The starting design is a 63-residue minibinder with three helices, and the modelling finds no settled way for it to sit on its target, a putative deoxycytidylate deaminase-like protein from Tenebrionidae.

Starting design: DEELADFILMIGVLAQALATPEGLEHIESQRERARREARDLSEASRRRIERIFDRLEELARAQ

Target, possibly one domain of the full protein: MNSSDNKLAKTNGLCLSVKNEKRSDYLEWDEYFMAMTFLELRRGAPGHNNNAAIILNQRKIIISMANSCLDTNKHELHTSHAEYKALQKIQEGNVMYTTSFPCDKCAEAIAQAGIKEIVFYQNNTDDNIAKELCDKYGITYRQFNTKKKRIELDFSQFCDD

Folding the sequences together gives this model.
């Protein structure tokens, strides 16, 4: 499908491209990991306030991926949030990438799991409580920043379907 | 079923952007994840997924 508007919307403005000439369009590690986070978001059911998170260990290996499927009839319990779900069953997590900055309770769970850094795409709240918790626990956080407007997926190298 | 295969394919194509010798460990990690997620897919789908990761390793080693 050349029309990938839904894919671009689900990947939140990242349009991934992999071509034979990719030396001029390499992804930085941040771009790769955030793109993976938006792909995980795309796996979630459509809904409001969807989020996704991935966790890396110290060797930059993705050890967990999760998304939130907020049901229209469910309250926003932190246990259904992507950050909390990604923290389950992991050991030795180091960096978390998220599409949205974590809520207060998820920030506390992130600290308890020993995560050292959060890279987030957007922050939809004026409330600074979660950031203050991160500061208290020594967790660094930074907003994802890239000069790329779009990253496109090009399947021609795999061409057979 | 096809959604899962498509997702795994997108992960594979994305990982090609990092197809360097440094990316080999990441490619293998993603292959292991794909095997777990594709466990219940048809044998044809699982073979297709393996071929994508085989191709990724070839690209990474050729860098």
């Amino acid at each position: 499908m050349n029309s990938s508007d839904n894919k671009l919307a689900k990947t939140n403005g990242l349009c991934l491209s992999v071509k034979n000439e990719k030396r001029s369009d390499y992804l930085e590690w941040d771009e790769y990991f955030m793109a993976m986070t938006f792909l995980e978001l795309r796996r979630g059911a459509p809904g409001h306030n969807n989020n996704a998170a991935i966790i890396l260990n110290q060797r930059k290996i993705i050890i967990s991926m999760a998304n939130s499927c907020l049901d229209t009839n469910k309250h926003e319990l932190h246990t259904s949030h992507a950050e909390y779900k990604a923290l389950q069953k992991i050991q030795e997590g180091n960096v978390m990438y998220t599409t949205s900055f974590p809520c207060d309770k998820c920030a506390e769970a992130i600290a308890q799991a020993g995560i050292k850094e959060i890279v987030f795409y957007q922050n939809n709240t004026d409330d600074n409580i979660a950031k203050e918790l991160c500061d208290k626990y020594g967790i660094t956080y930074r907003q994802f920043n890239t000069k790329k407007k779009r990253i496109e997926l090009d399947f021609s190298q795999f061409c057979d379907d | 079923d096809e959604e899962l295969a498509d997702f795994i394919l997108m992960i594979g194509v994305l990982a090609q952007a990092l197809a360097t010798p440094e990316g080999l460990e990441h490619i293998e990690s993603q292959r292991e994840r794909a095997r777990r997620e594709a466990r219940d897919l048809s044998e044809a789908s699982r073979r297709r997924i393996e071929r994508i990761f085989d191709r990724l390793e070839e690209l990474a080693r050729a860098q």

All structures and binding effects described here are computed, and none has been measured. Each step edits the binder and is compared with the reference, the best design so far.

## Step 1: E37R

Problem: E37 lies in helix 2 and has no reliably placed contacts. What does reversing its charge with E37R do?

Solution: Predicted binding is reduced, and E37 stays. The variant also lacks a settled position, so contacts cannot explain the loss.

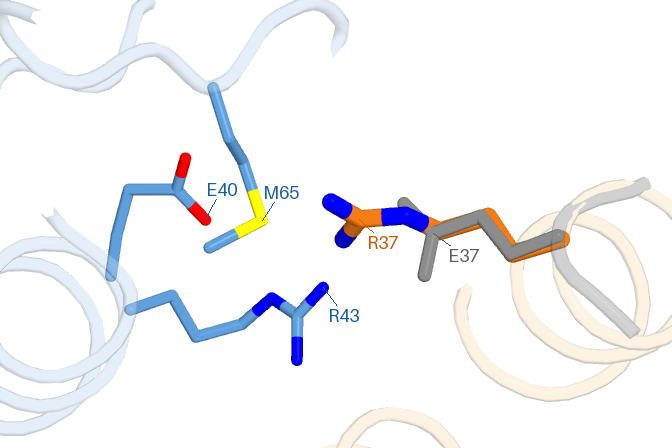
E37R with target E40, R43 and M65, showing the old side chain in gray, the new one in orange and target residues in blue. Only one of the repeated predictions is pictured each time, with dashes for its possible hydrogen bonds; the description keeps to bonds found in a majority of the models.

## Step 2: H26Q

Problem: H26, also in helix 2, has no established partners. Does H26Q, which trades its ring for a polar amide, matter?

Solution: Predicted binding is essentially unchanged, and the reference keeps H26. With neither design docked convincingly, the tie says little about whether glutamine can replace histidine at an interface.

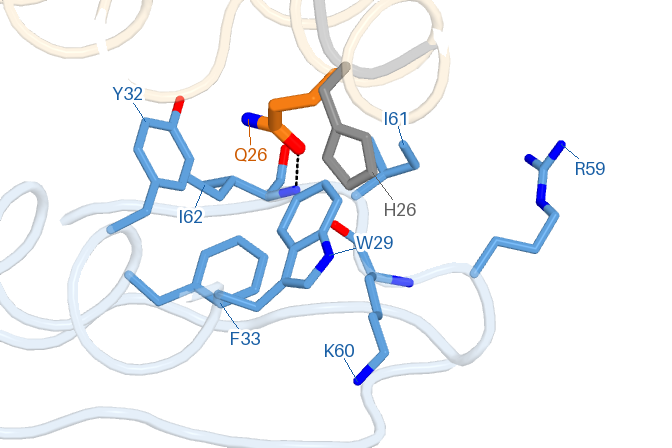
H26Q with target W29, Y32, K60 and I61.

## Step 3: L56K

Problem: L56K puts a charge into helix 3, replacing a leucine whose contacts are uncertain. What follows?

Solution: Predicted affinity decreases, so the edit is dropped. The binding mode remains unresolved. Lysine may disturb nonpolar packing, but no contacts confirm this.

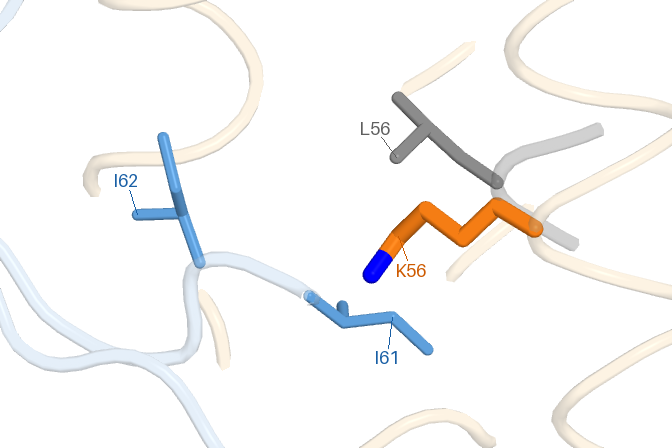
L56K with target I61 and I62, the old binder laid onto the new pose.

## Step 4: F7A

Problem: F7, in helix 1, has no dependable place on the target. What happens when F7A removes its ring?

Solution: The edit is predicted to weaken binding and is set aside. Docking is still uncertain, so the loss of useful hydrophobic surface is only a guess at the cause.

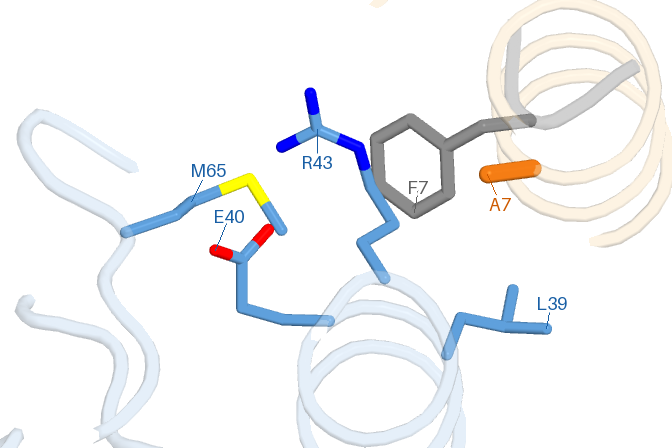
F7A with target L39, E40, R43 and M65.

## Step 5: F7K

Problem: F7K replaces the same ring with a long, positively charged chain. How does it fare?

Solution: Predicted binding is reduced, and F7 remains. No clear pose emerges, but the alanine and lysine results together suggest that this position prefers a sizeable nonpolar group.

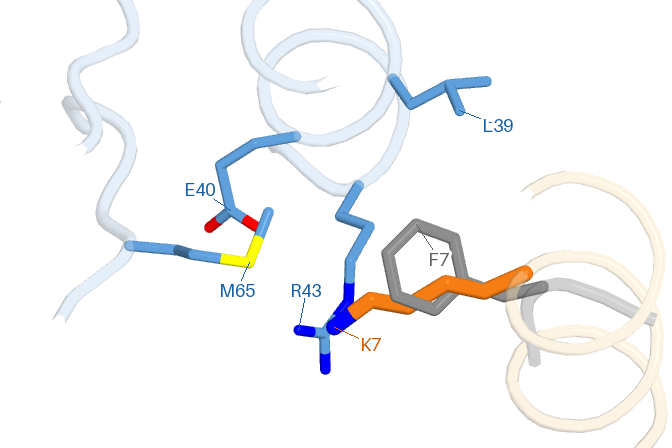
F7K with target L39, E40, R43 and M65.

## Step 6: I11R

Problem: I11 is a branched hydrophobic residue in helix 1, with no defined contacts. What does I11R do?

Solution: Predicted affinity increases greatly, and this variant becomes the reference. The binder now takes a definite position, with R11 against target M36, L39 and M65. Arginine's long hydrocarbon stem probably reaches across this nonpolar patch while leaving its charged tip exposed to water.

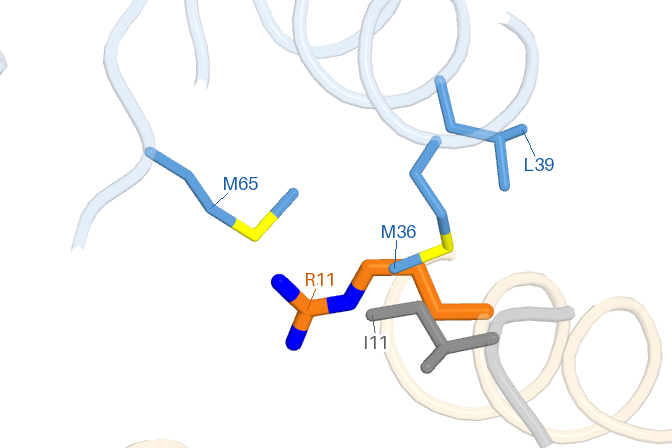
I11R with target M36, L39 and M65.

## Step 7: A17L

Problem: A17, late in helix 1, touches L27 in a target loop. What comes of enlarging it with A17L?

Solution: Predicted binding is improved, and A17L joins I11R in the reference. L17 still touches target L27 and adds a hydrogen bond between their backbones, although binder R33 loses its bond to the backbone of target I63. Leucine may fill the space better, seating the two main chains close enough to pair.

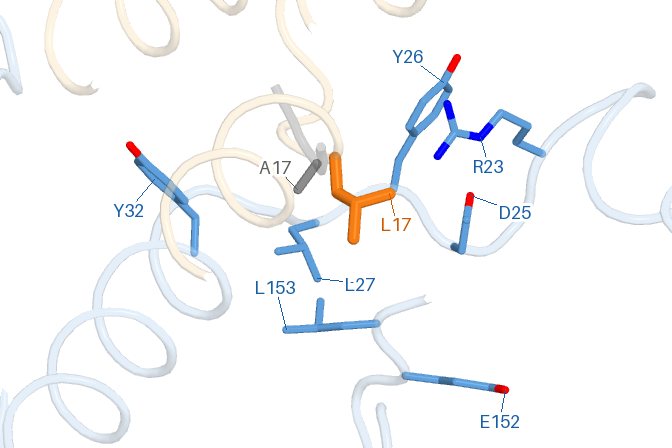
A17L with target Y26, L27, Y32 and L153.

## Step 8: H26D

Problem: H26 now rests against target W29, Y32, K60 and I61. How does H26D, which introduces a short acid, affect binding?

Solution: Predicted affinity decreases sharply, and the edit is discarded. The binder no longer docks reliably. Aspartate probably covers less of this aromatic-rich surface, and its charge would be costly to bury there.

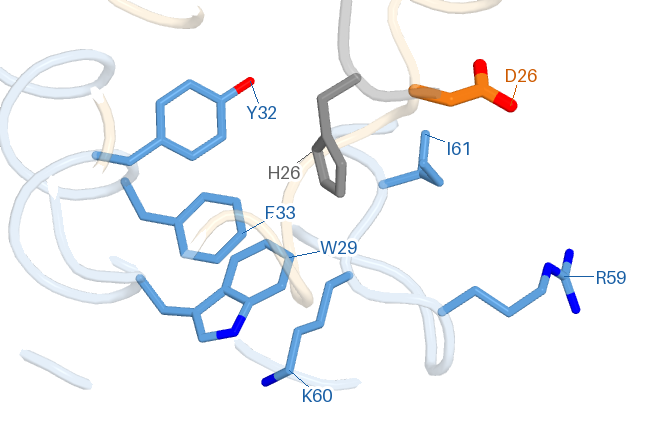
H26D laid onto the earlier pose, with target W29, Y32, K60 and I61.

## Step 9: V13E

Problem: V13, in helix 1, meets target L153 and F155. What is the effect of V13E?

Solution: Predicted binding is greatly reduced, so V13 stays. The pose becomes uncertain. A likely reason is that glutamate must shed water to approach these oily side chains, which offer its charge nothing in return.

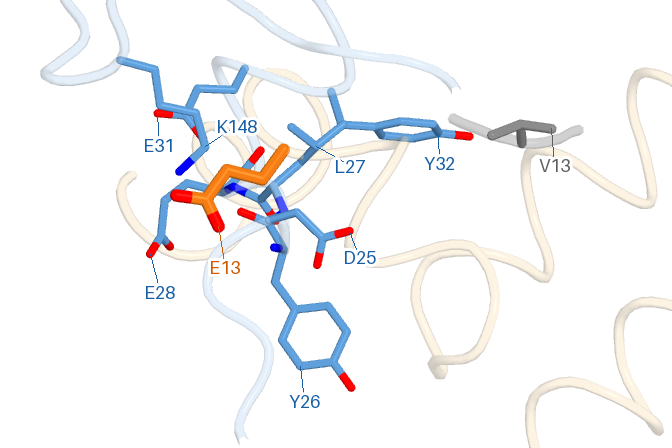
V13E laid onto the earlier pose, with target Y26, L27, E28, E31 and Y32.

## Step 10: L17F

Problem: L17 holds target L27 through packing and a backbone hydrogen bond. What does the larger, aromatic side chain of L17F change?

Solution: The edit is predicted to weaken binding, and the reference keeps leucine. F17 retains both interactions and also reaches target D25, I151 and L153. However, binder L9 loses target F155 and F158, and binder M10 loses target F155. The ring seems to gain its local contacts by shifting the rest of the helix.

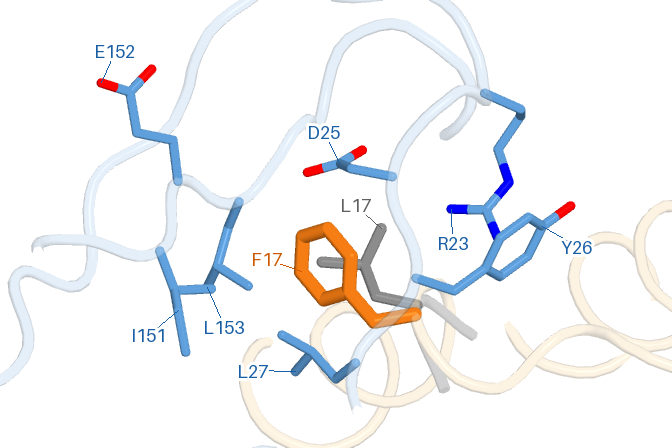
L17F with target D25, L27, I151 and L153.

## Step 11: S29Y

Problem: S29, in helix 2, only grazes target I61 and I62. What happens when S29Y places a large ring there?

Solution: Predicted affinity decreases steeply, and S29 is retained. Y29 lies against both isoleucines and hydrogen-bonds to the backbone of target I62. Binder H26 gains contact with target F33 and hydrogen bonds to target Y32 and the K60 backbone, but stops packing against that lysine. Binder R11 loses target M65. That loss may matter, though the contacts do not explain so large a drop.

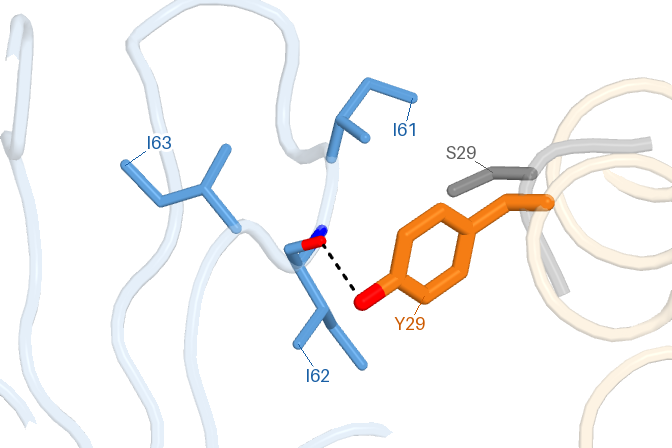
S29Y with target I61, I62 and I63.

## Step 12: H26F

Problem: H26F keeps a ring beside target W29, Y32, K60 and I61, but removes histidine's ring nitrogens. What results?

Solution: Predicted binding is strongly reduced, and H26 stays. The variant has no trustworthy pose. Since aspartate also fares badly, the site may need a compact, uncharged side chain that can form hydrogen bonds. Glutamine's earlier tie fits this idea but is weak evidence.

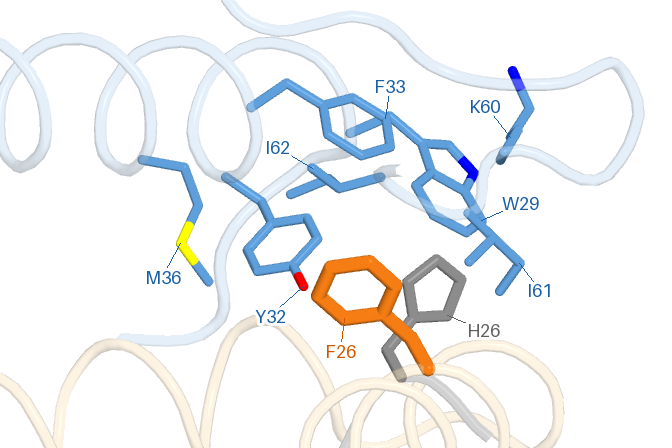
H26F laid onto the earlier pose, with target W29, Y32, F33 and I61.

## Step 13: M10L

Problem: M10, in helix 1, spans target L39, L153 and F155. How does the similarly hydrophobic M10L compare?

Solution: Predicted affinity decreases, so methionine remains. L10 keeps target L39 and F155 but misses L153, while binder H26 picks up target F33. The shorter, branched leucine probably cannot bridge the patch as flexible methionine does.

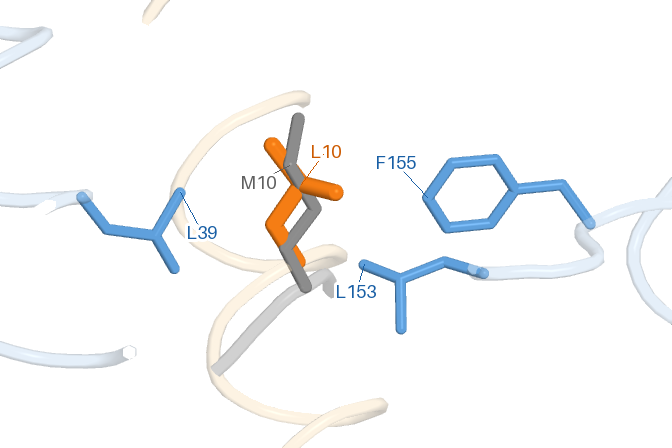
M10L with target L39, L153 and F155.

## Step 14: A19G

Problem: A19, in the loop after helix 1, touches target Y26 and shares a backbone hydrogen bond with target L27. What does removing its methyl group with A19G do?

Solution: The edit is predicted to strengthen binding and is carried into the reference. G19 merely brushes target Y26 and lacks the backbone bond, and binder T20 leaves target W29. Meanwhile binder H26 trades packing against target K60 for contact with F33 and a hydrogen bond to Y32. Glycine's backbone freedom may let helix 2 settle more favorably, outweighing the local losses.

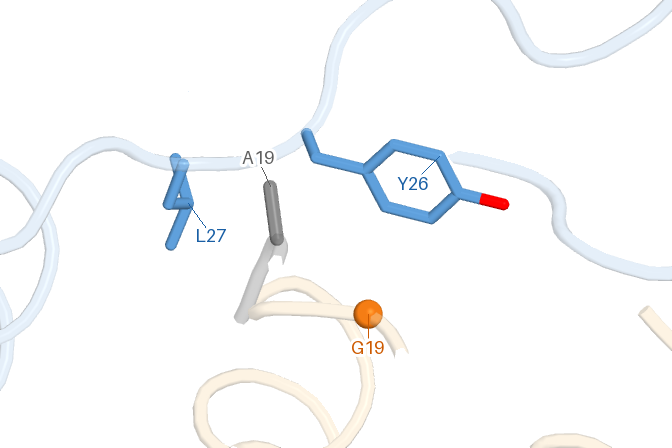
A19G with target Y26 and L27.

## Step 15: F7I

Problem: F7 now lies along R42 and R43 in a target helix. Does the smaller hydrophobic side chain of F7I make a difference?

Solution: Predicted binding is about unchanged, and the reference stands. I7 makes only light contact with target L39, R42 and R43, and binder H26 again packs against target K60. Given the earlier losses with alanine and lysine, nonpolar bulk seems to count more here than aromaticity.

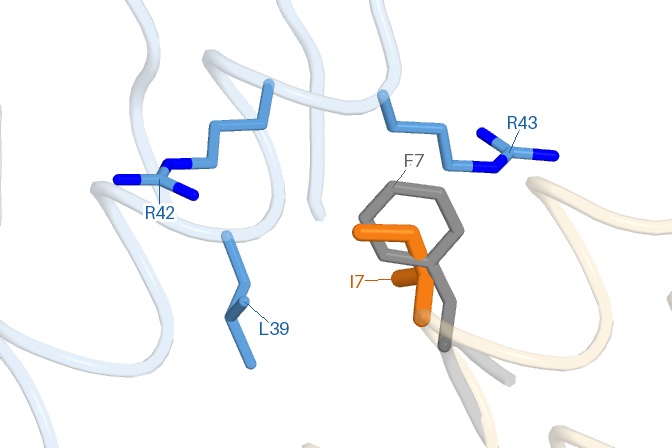
F7I with target L39, R42 and R43.

## Step 16: R11A

Problem: R11 now contacts target M36 and M65, close to the like charge of target R43. R11A removes both its length and its charge. What is the net effect?

Solution: Predicted affinity decreases greatly, and R11 is kept. A11 reaches only target M36. Binder F7 swaps target R42 for M65, binder E25 loses target I61, and binder H26 loses its hydrogen bond to target Y32. Arginine's reach, which isoleucine also lacks, apparently outweighs any repulsion.

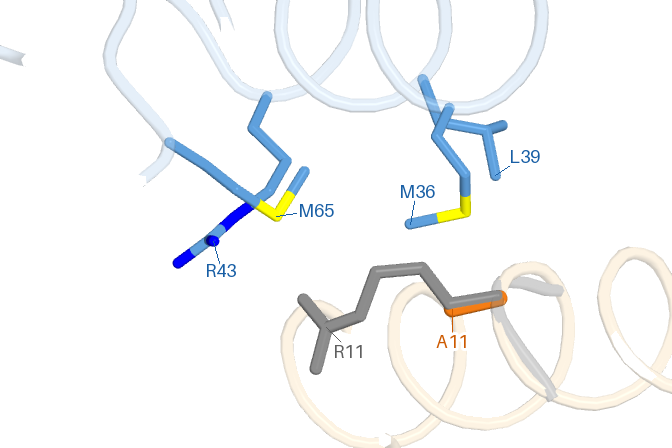
R11A with target M36, L39, R43 and M65.

## Step 17: V13P

Problem: V13 now nestles against target L153, F155 and F158. What does V13P, another small nonpolar residue, do?

Solution: The edit is predicted to weaken binding severely and is not adopted. The binder's placement becomes unclear. Proline lacks the backbone NH that helical hydrogen bonding needs, so it probably distorts helix 1 where it meets the target.

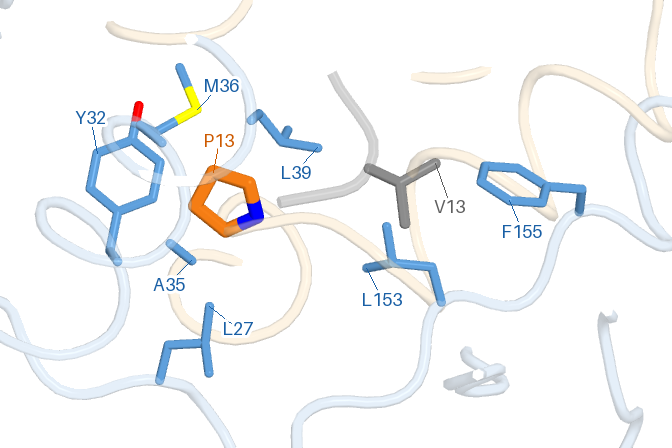
V13P laid onto the earlier pose, with target L39, L153 and F155.

## Step 18: Q30M

Problem: Q30, in helix 2, leans on target M36. How does Q30M, similar in length but nonpolar, perform?

Solution: Predicted binding is much reduced, and Q30 stays. No convincing docked arrangement remains. The polar amide may help orient the helix, but its contact with target M36 does not explain the result.

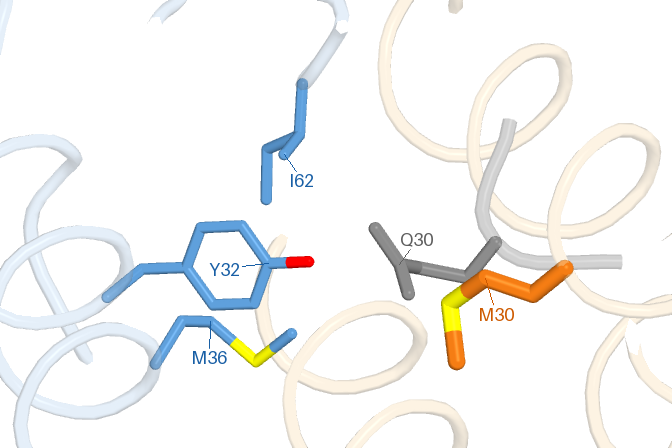
Q30M with target Y32, M36 and I62.

## What the target wants

The best design carries I11R/A17L/A19G. Its predicted binding is far better than that of the start, and its interface is modelled with confidence.

Final design: DEELADFILMRGVLAQLLGTPEGLEHIESQRERARREARDLSEASRRRIERIFDRLEELARAQ

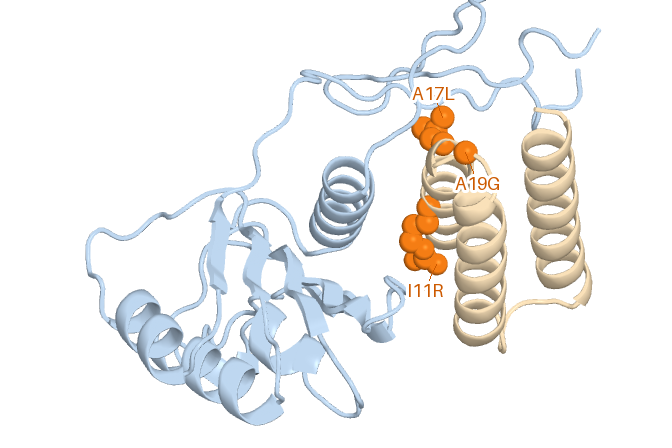
The whole final complex, with the target pale blue, the binder pale orange and the side chains of I11R/A17L/A19G as orange spheres.

The predictions favor an unbroken, largely hydrophobic face on helix 1. Binder L9, M10 and V13 cover the target patch of L153, F155 and F158, while binder L14, never edited, lies on target Y32, A35, M36 and L39. Position 10 does better with flexible methionine, position 11 with long arginine reaching target M36 and M65, and position 17 with leucine beside target L27. Position 7 accepts a sizeable hydrophobic residue, and glycine suits the loop at 19.

On helix 2, the predictions favor histidine at 26 among target W29, Y32 and F33, small serine at 29 and glutamine at 30. Binder E25 and E37 form salt bridges with target R59 and R43, respectively, which suggests keeping them acidic. Helix 3 adds I52, R55 and L56 against target F158.

They disfavor charge at 13 or 26, lysine at 7 or 56, arginine at 37, proline at 13, shorter side chains at 10 or 11, methionine at 30, and large rings at 17, 26 or 29, even where those rings add contacts.